Biochemist: The target is a polyhydroxyalkanoic acid system family protein from Hyphomicrobiales: MAQPIVVTVSHSLGAAEAQRRIARGLEKGKTELSAVFSAFEADWKANHADLRLVALHQQVTAGLDVFDDVVRVEVSLPWYLSALQDKIAGVLKRQSEKALQIGQG

The starting nanobody, numbered sequentially along its chain, is: QVQLVESGGGLVQAGGSLRLSCAASGFTLSGKLVYWYRQAPGKEREWVAAISGKGNQTRYADSVKGRFTISRDNAKNTVYLQMNSLKPEDTAVYYCNVVEPDQSSYDNSYWGQGTQVTVSA

Co-folded model of the target and the binder:
Amino acid sequence: MAQPIVVTVSHSLGAAEAQRRIARGLEKGKTELSAVFSAFEADWKANHADLRLVALHQQVTAGLDVFDDVVRVEVSLPWYLSALQDKIAGVLKRQSEKALQIGQG
Amino acid sequence: QVQLVESGGGLVQAGGSLRLSCAASGFTLSGKLVYWYRQAPGKEREWVAAISGKGNQTRYADSVKGRFTISRDNAKNTVYLQMNSLKPEDTAVYYCNVVEPDQSSYDNSYWGQGTQVTVSA
């Protein structure tokens, strides 16, 4: 049984502010995300976003959940894309951290 | 060694109730996001419920909303899934999942071995 890629980013912003930042980052960061994904769409429902991604010409789906103290991204990869798991997880984590402005001095 | 152990599954008639437990050893659940998933034979794993680290935010899949309740007891290092008004389509192996934030690694997710829930018509 293949396990999904799960990425979490802790924060102290509260869900409303974190969601605003993630949504803004998704709109502004599409160019940077295109380094890994050739297409990227997000559909928000409350504190959850359904993400449709295309990597290596394959459609990948993901879910993003925003909580008061953490953002969680879950990505389900087809078995034939499992070699990209670490790269996809790394990109999603870095882009989420950037959007939440975590670690800025 | 870190472990998650699910328990509380079993056979129950439709309309019945079960409470599942997800107990952690080797690490602390307090402050960490916990998800429940389920997987029926021949089907993809599906998300069921989630609870925030403080326990003040809960989320549910539409298929279980109003019937299932996720909760946590940090003193017992355990998260629970109370399942009421069970239906045959709830039959599955139920798993819990905890992801620790790790700035140096992305392989920081813990999964249990699962507990079987079978709901007879």

Structural biologist: Every structure here is predicted, and every verdict on binding is computed from those structures rather than measured.

Biochemist: The first step is S109Q, in the binder's CDR3. What happens?

Structural biologist: Predicted affinity rises, and this becomes the incumbent. S109 has no steady contact, whereas Q109 hydrogen-bonds to the backbone of target P4 and rests against V6, probably because glutamine reaches farther. Elsewhere, binder E100 and D102 gain backbone hydrogen bonds to target T8, D102 also bonds to the target's S10 backbone, and binder Y106 leaves target A89.

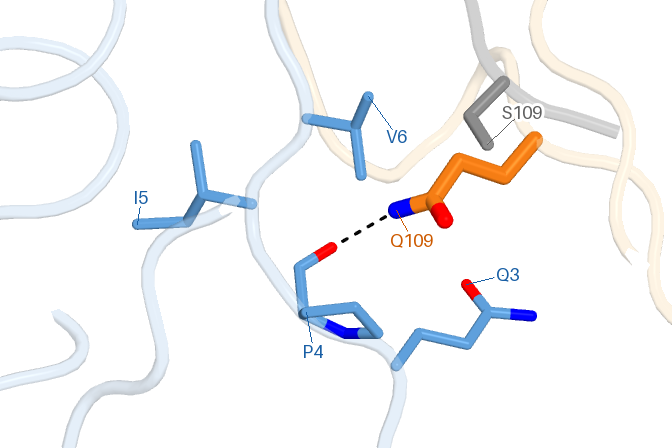
S109Q near target Q3, P4, I5 and V6, with the old side chain gray, the new one orange and target residues blue. Throughout, dashed lines are the polar contacts of just the one model drawn; the text counts only contacts that most of the models share.

Biochemist: What about D102H with Y106D, both in CDR3?

Structural biologist: The pair is predicted to bind far worse. In the incumbent, D102 hydrogen-bonds with target T8, S10 and K93, while Y106 lies against target Q3 and P4. The variant has no reliable placement, so I can't describe new contacts. Trading an aromatic ring for a small acid may cost packing, but either edit could be responsible.

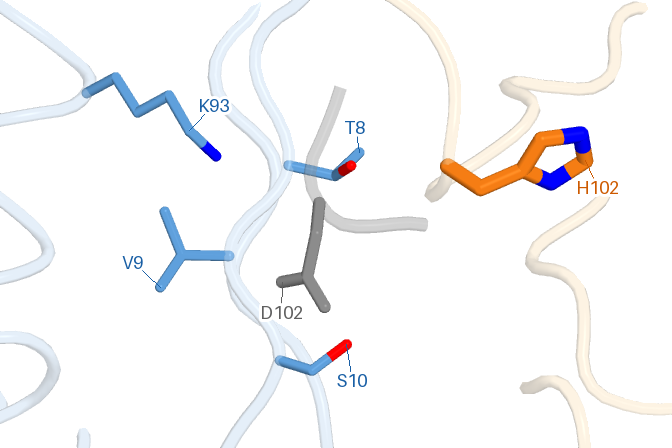
D102H overlaid on the earlier pose, beside target T8, V9, S10 and K93.

Biochemist: And S52L in CDR2, with Q103D in CDR3?

Structural biologist: That underperforms badly in silico. S52 only grazes target F67, and Q103 hydrogen-bonds to target T8 through its backbone. With both replaced, no convincing complex emerges. Leucine might crowd the space beside F67, though this step can't separate that from the added charge.

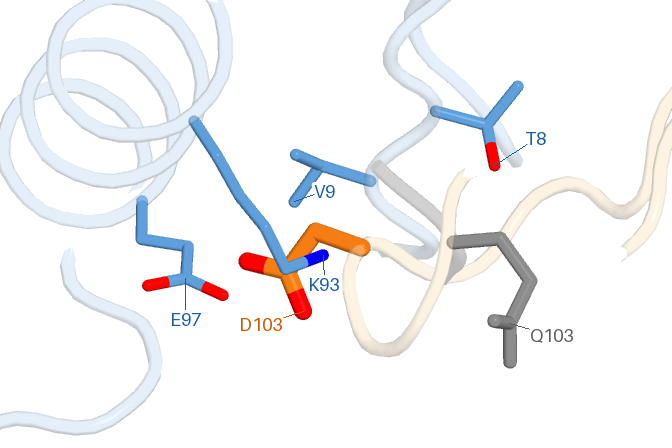
Q103D overlaid on the earlier pose, near target T8, V9, K93 and E97.

Biochemist: How does R59N in CDR2 fare alongside S104Y in CDR3?

Structural biologist: Predicted affinity falls sharply, and the pose becomes uncertain. R59 lies against target H48 and F67 and forms a salt bridge with D65, which short, neutral asparagine cannot reproduce. S104 sits against target V7 and K93, where tyrosine may be too bulky. Both explanations are plausible.

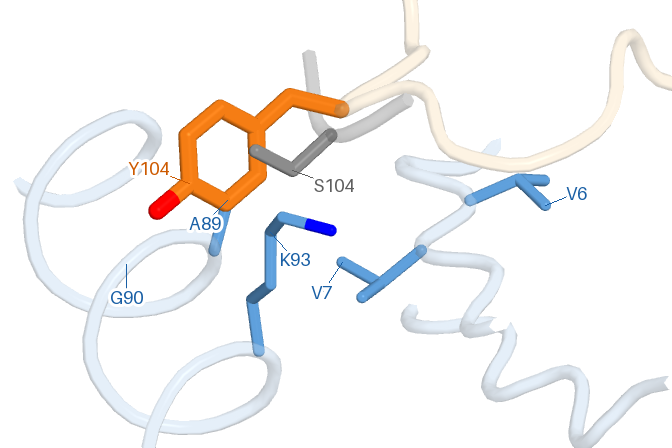
S104Y near target V6, V7, A89, G90 and K93.

Biochemist: Suppose the edits are Q57M in CDR2 and D102E.

Structural biologist: Then the design is predicted to bind worse. M57 keeps the packing against target F67 and D68 and adds A15, but loses glutamine's hydrogen bonds to D68. E102 merely brushes target T8 and K93, without the aspartate's bonds. Binder N56 picks up D68 and S52 settles against F67 as R59 leaves it, which apparently doesn't make up for the polar contacts lost.

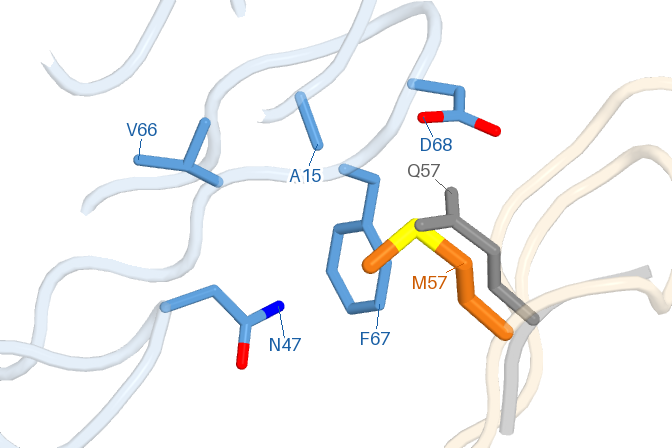
Q57M beside target A15, N47, V66, F67 and D68.

Biochemist: What comes of Y35W in CDR1, together with S104I?

Structural biologist: A steep fall in predicted affinity. Y35 hydrogen-bonds to target D65 and fits against F67 and R72, all on strands. Tryptophan is larger and lacks the hydroxyl, while isoleucine adds branched bulk where S104 meets target V7 and K93. The variant has no dependable pose to show which matters more.

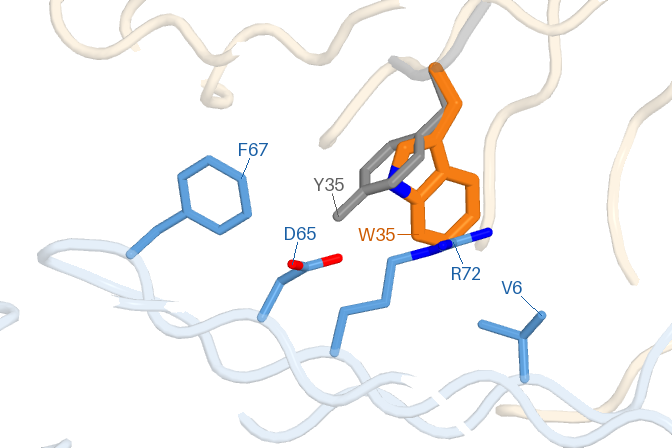
Y35W overlaid on the earlier pose, with target V6, D65, F67 and R72.

Biochemist: How about Y35R with R59S?

Structural biologist: This also underperforms by a wide margin in silico, with no credible docking. Both original residues engage target D65, Y35 by a hydrogen bond and R59 by a salt bridge. Arginine at 35 could in principle pair with that acid, but it would also bring positive charge close to target R72.

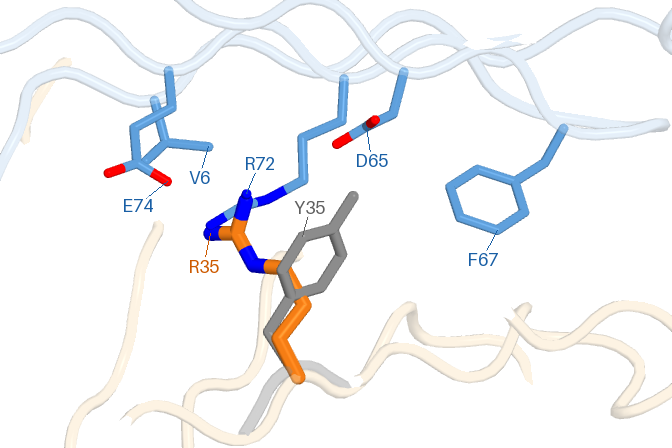
Y35R overlaid on the earlier pose, among target V6, D65, F67, R72 and E74.

Biochemist: And when Y35W is paired with Y106F?

Structural biologist: It is again predicted to bind far worse, and its placement is unclear. Phenylalanine retains the ring that Y106 sets against target Q3 and P4, so that edit looks mild. Suspicion falls on the tryptophan, common to both Y35W variants, although it never appears alone.

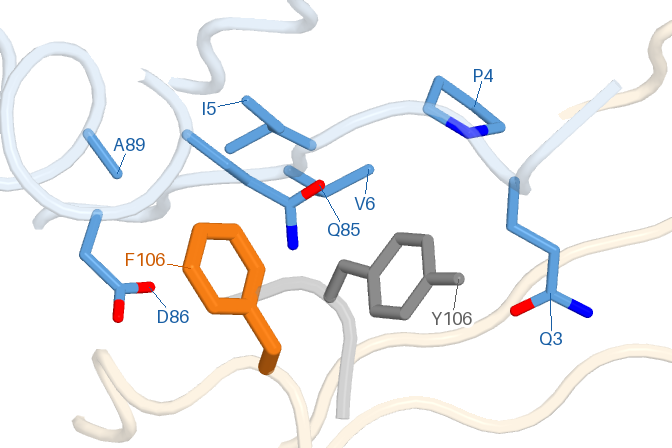
Y106F near target Q3, P4, I5, V6, Q85, D86 and A89.

Biochemist: Next comes Y35F, with N97H in CDR3.

Structural biologist: Predicted affinity drops a long way. F35 lacks the hydroxyl that bonds to target D65, and H97 puts a ring where asparagine hydrogen-bonds to target R72. Without a trustworthy pose, I can't pin the loss on the hydroxyl alone.

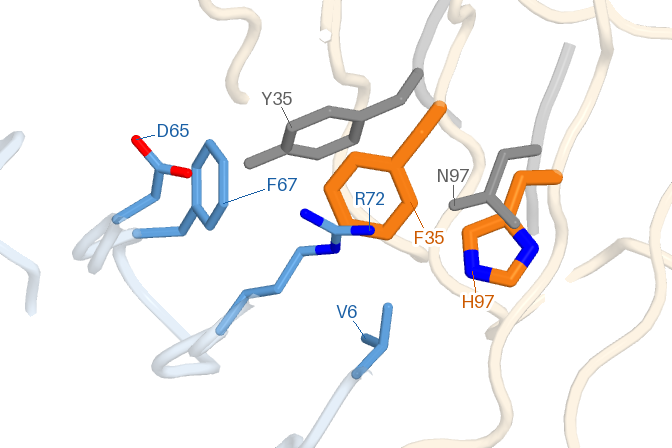
Y35F and N97H with target V6, D65, F67 and R72.

Biochemist: What does Y35A do by itself?

Structural biologist: It underperforms heavily in silico, and no well-defined complex is predicted. Alanine removes both the hydroxyl that meets target D65 and the ring between F67 and R72. Since nothing else changes, this is direct evidence that the modelled interface depends on Y35.

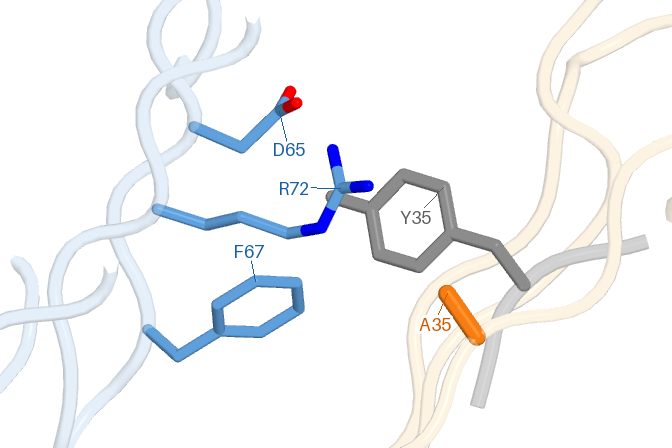
Y35A beside target D65, F67 and R72.

Biochemist: What about Q103D with S105A, both in CDR3?

Structural biologist: Predicted affinity is essentially unchanged, so the incumbent stays. D103 has none of Q103's bonds to target T8. Position 105 goes from grazing target V6 to lightly touching V7 and the helix at D86, A89, G90 and K93. Binder Y106 gains target A89, and D107 bonds to the backbones of target V6 and T8, while binder V99, E100 and D102 lose contacts with T8. The loop seems to exchange one grip for a comparable one. Q103D is tolerated here, which casts suspicion back on S52L.

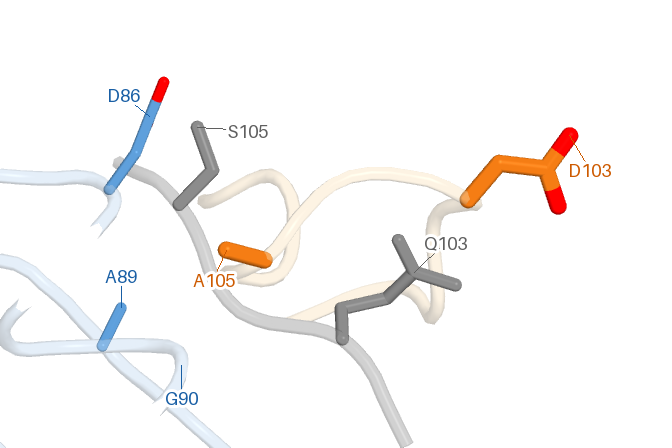
S105A and Q103D near target D86, A89 and G90, with the old binder overlaid on the new pose.

Biochemist: And N97W alone?

Structural biologist: It is predicted to bind much worse, with no reliable pose. N97's small amide accepts a hydrogen bond from target R72. Tryptophan offers no equivalent acceptor and is much bigger, so I infer that the site favors a compact polar group. That would fit the N97H variant too.

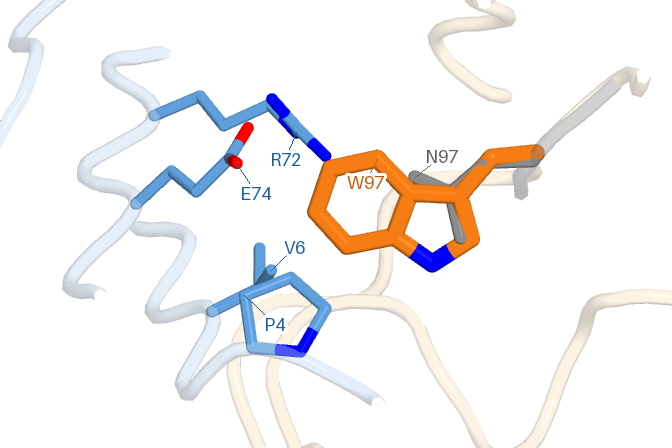
N97W overlaid on the earlier pose, near target P4, V6, R72 and E74.

Biochemist: Where does Q57T with Q103D land?

Structural biologist: It underperforms the incumbent in silico. T57 preserves glutamine's packing on target F67 and D68 and its bonds to D68, but D103 only skims target V6 and T8. Binder A50 and S52 gain contact with F67, and S52 bonds to D68. Meanwhile, framework Y37 and R45 lose packing against target E74 and P4, respectively, and binder D102 loses its bond to target K93. The cost may lie in these scattered losses.

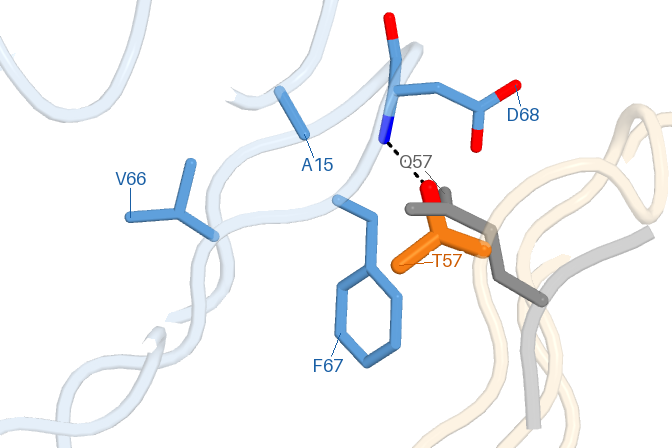
Q57T beside target A15, V66, F67 and D68.

Biochemist: How do Y35E and D102G do together?

Structural biologist: Predicted affinity plunges, leaving no clear binding geometry. Glutamate removes Y35's ring and would put a negative charge near target D65. Glycine removes the side chain that meets target S10 and may loosen CDR3. Given Y35A, the edit at 35 could be enough.

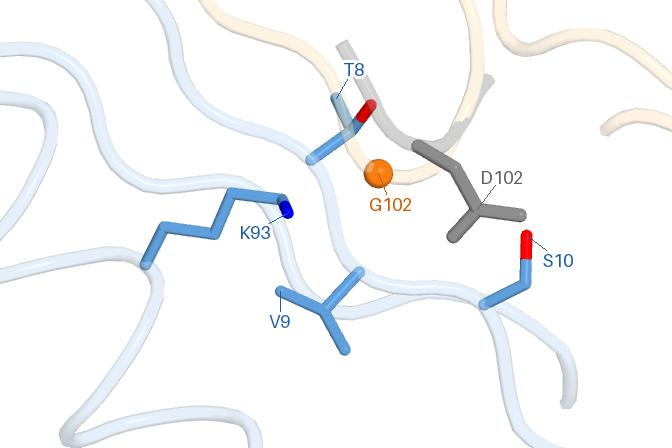
D102G near target T8, V9, S10 and K93.

Biochemist: What happens with D102S and S105A?

Structural biologist: The pair outperforms in silico and becomes the incumbent. S102 gives up D102's contacts with target T8, S10 and K93, so those are dispensable in this setting. A105 now nestles against target A89, a small nonpolar surface suited to a methyl group. Binder Y106 also reaches A89, while D107 pairs backbone to backbone with target V6 and bonds to T8. Binder V99 and E100 release T8, and framework R45 loses its salt bridge to target E74. Both S105A variants rearrange similarly, suggesting that alanine favors this loop position, but the gain belongs to the pair.

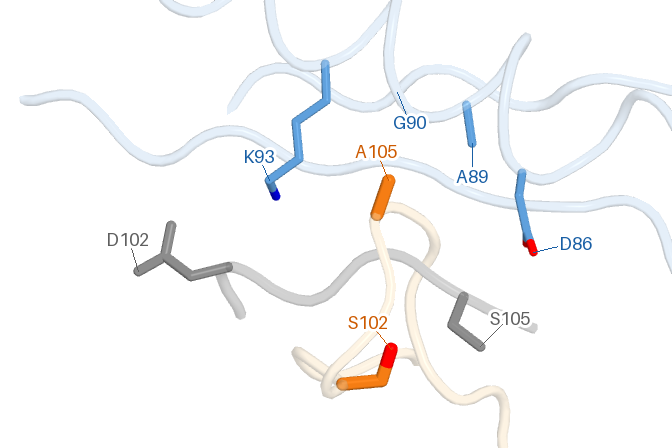
S105A and D102S near target D86, A89, G90 and K93, with the old binder overlaid on the new pose.

Biochemist: From there, what do V99W and Y106I do in CDR3?

Structural biologist: They are predicted to bind far worse, and the pose is unresolved. V99 sits against target V6, where tryptophan may not fit. Y106 now lies against target I5, Q85, D86 and A89, hydrogen-bonding to Q85 and D86. Isoleucine has neither the ring nor the hydroxyl for that role. Either edit could do the damage.

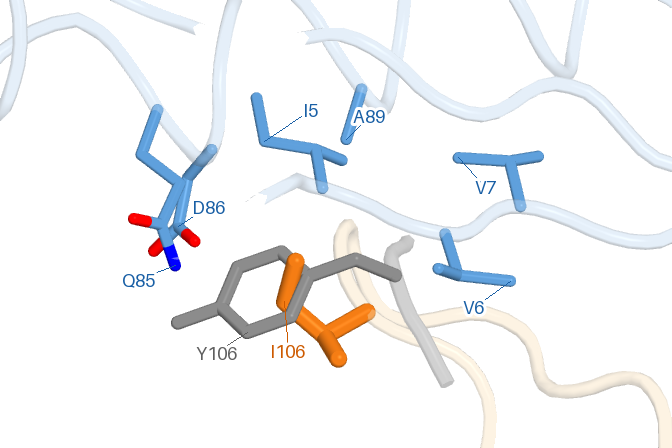
Y106I among target I5, V6, V7, Q85, D86 and A89.

Biochemist: And A50N in CDR2 with V99T?

Structural biologist: Predicted affinity rises, making this the incumbent. T99, about the size of valine, keeps the contact with target V6. N50 touches target F67 as lightly as alanine does, and also brushes D65. Binder Q57 gains a bond to the target's V66 backbone and R59 one to target H48, while Q57 loses packing on D68, and R59 on N47 and F67. The edited residues' own contacts don't explain the gain; those neighboring bonds may.

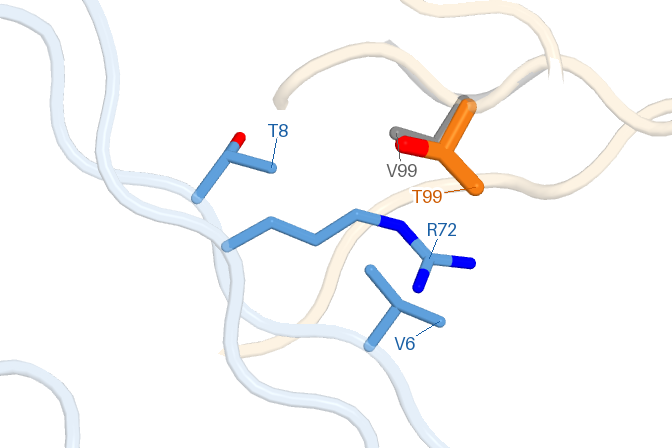
V99T beside target V6, T8 and R72.

Biochemist: What about R59L with Q109R?

Structural biologist: That underperforms severely in silico. L59 still rests against target H48 but loses the hydrogen bond to it and the salt bridge to D65. R109 has no steady contact, forfeiting the bond to the target's P4 backbone. Binder Q57 trades its bond to target V66 for packing on D68, and binder T99 and A105 slip off target V6 and A89. Losing polar anchors in both loops probably explains the fall.

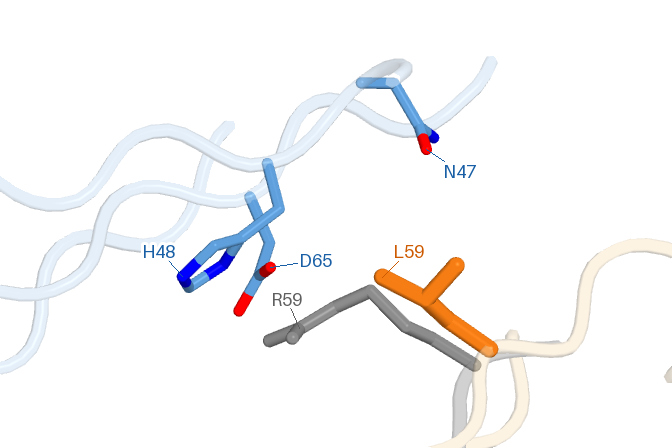
R59L beside target N47, H48 and D65.

Biochemist: Which design comes out best overall?

Structural biologist: The one carrying A50N, V99T, D102S, S105A and Q109 from the first step. It has a confidently modelled interface and is predicted to bind far better than the start: QVQLVESGGGLVQAGGSLRLSCAASGFTLSGKLVYWYRQAPGKEREWVANISGKGNQTRYADSVKGRFTISRDNAKNTVYLQMNSLKPEDTAVYYCNVTEPSQSAYDNQYWGQGTQVTVSA

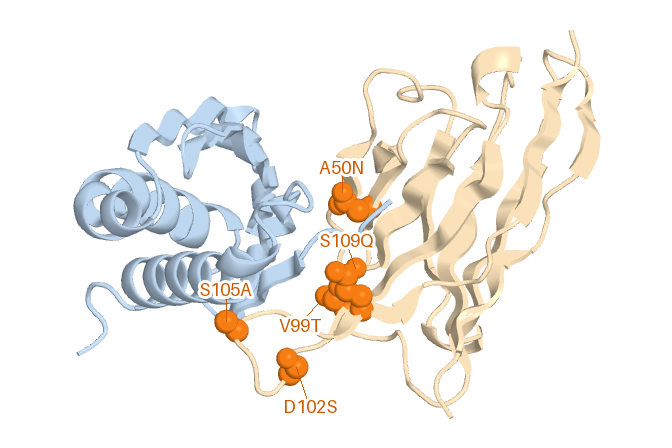
The final complex, with the target pale blue, the binder pale orange and side chains that differ from the start as orange spheres.

Biochemist: So what does this target want from a binder?

Structural biologist: The predictions favor a mix of packing and well-placed polar groups over the target's strands at D65, F67, R72 and E74. On the binder, that means tyrosine at 35, a small amide at 97 for R72, and arginine at 59 for D65 and H48. Binder L33 supplies nonpolar packing on target F67, V70 and R72, Y37 bonds to R72 and E74, and N56 and Q57 offer amides to target D68.

In CDR3, they favor glutamine at 109 for the target's P4 backbone, a compact residue at 99 against target V6, and D107 along V6 and T8. Alanine at 105 and tyrosine at 106 suit the target helix around Q85 to A89.

They argue most clearly against replacing binder Y35 or putting a large ring at 97. Bulk at binder 52, 99 or 104, and removing R59 or Y106, also look unfavorable, though that evidence comes only from paired edits.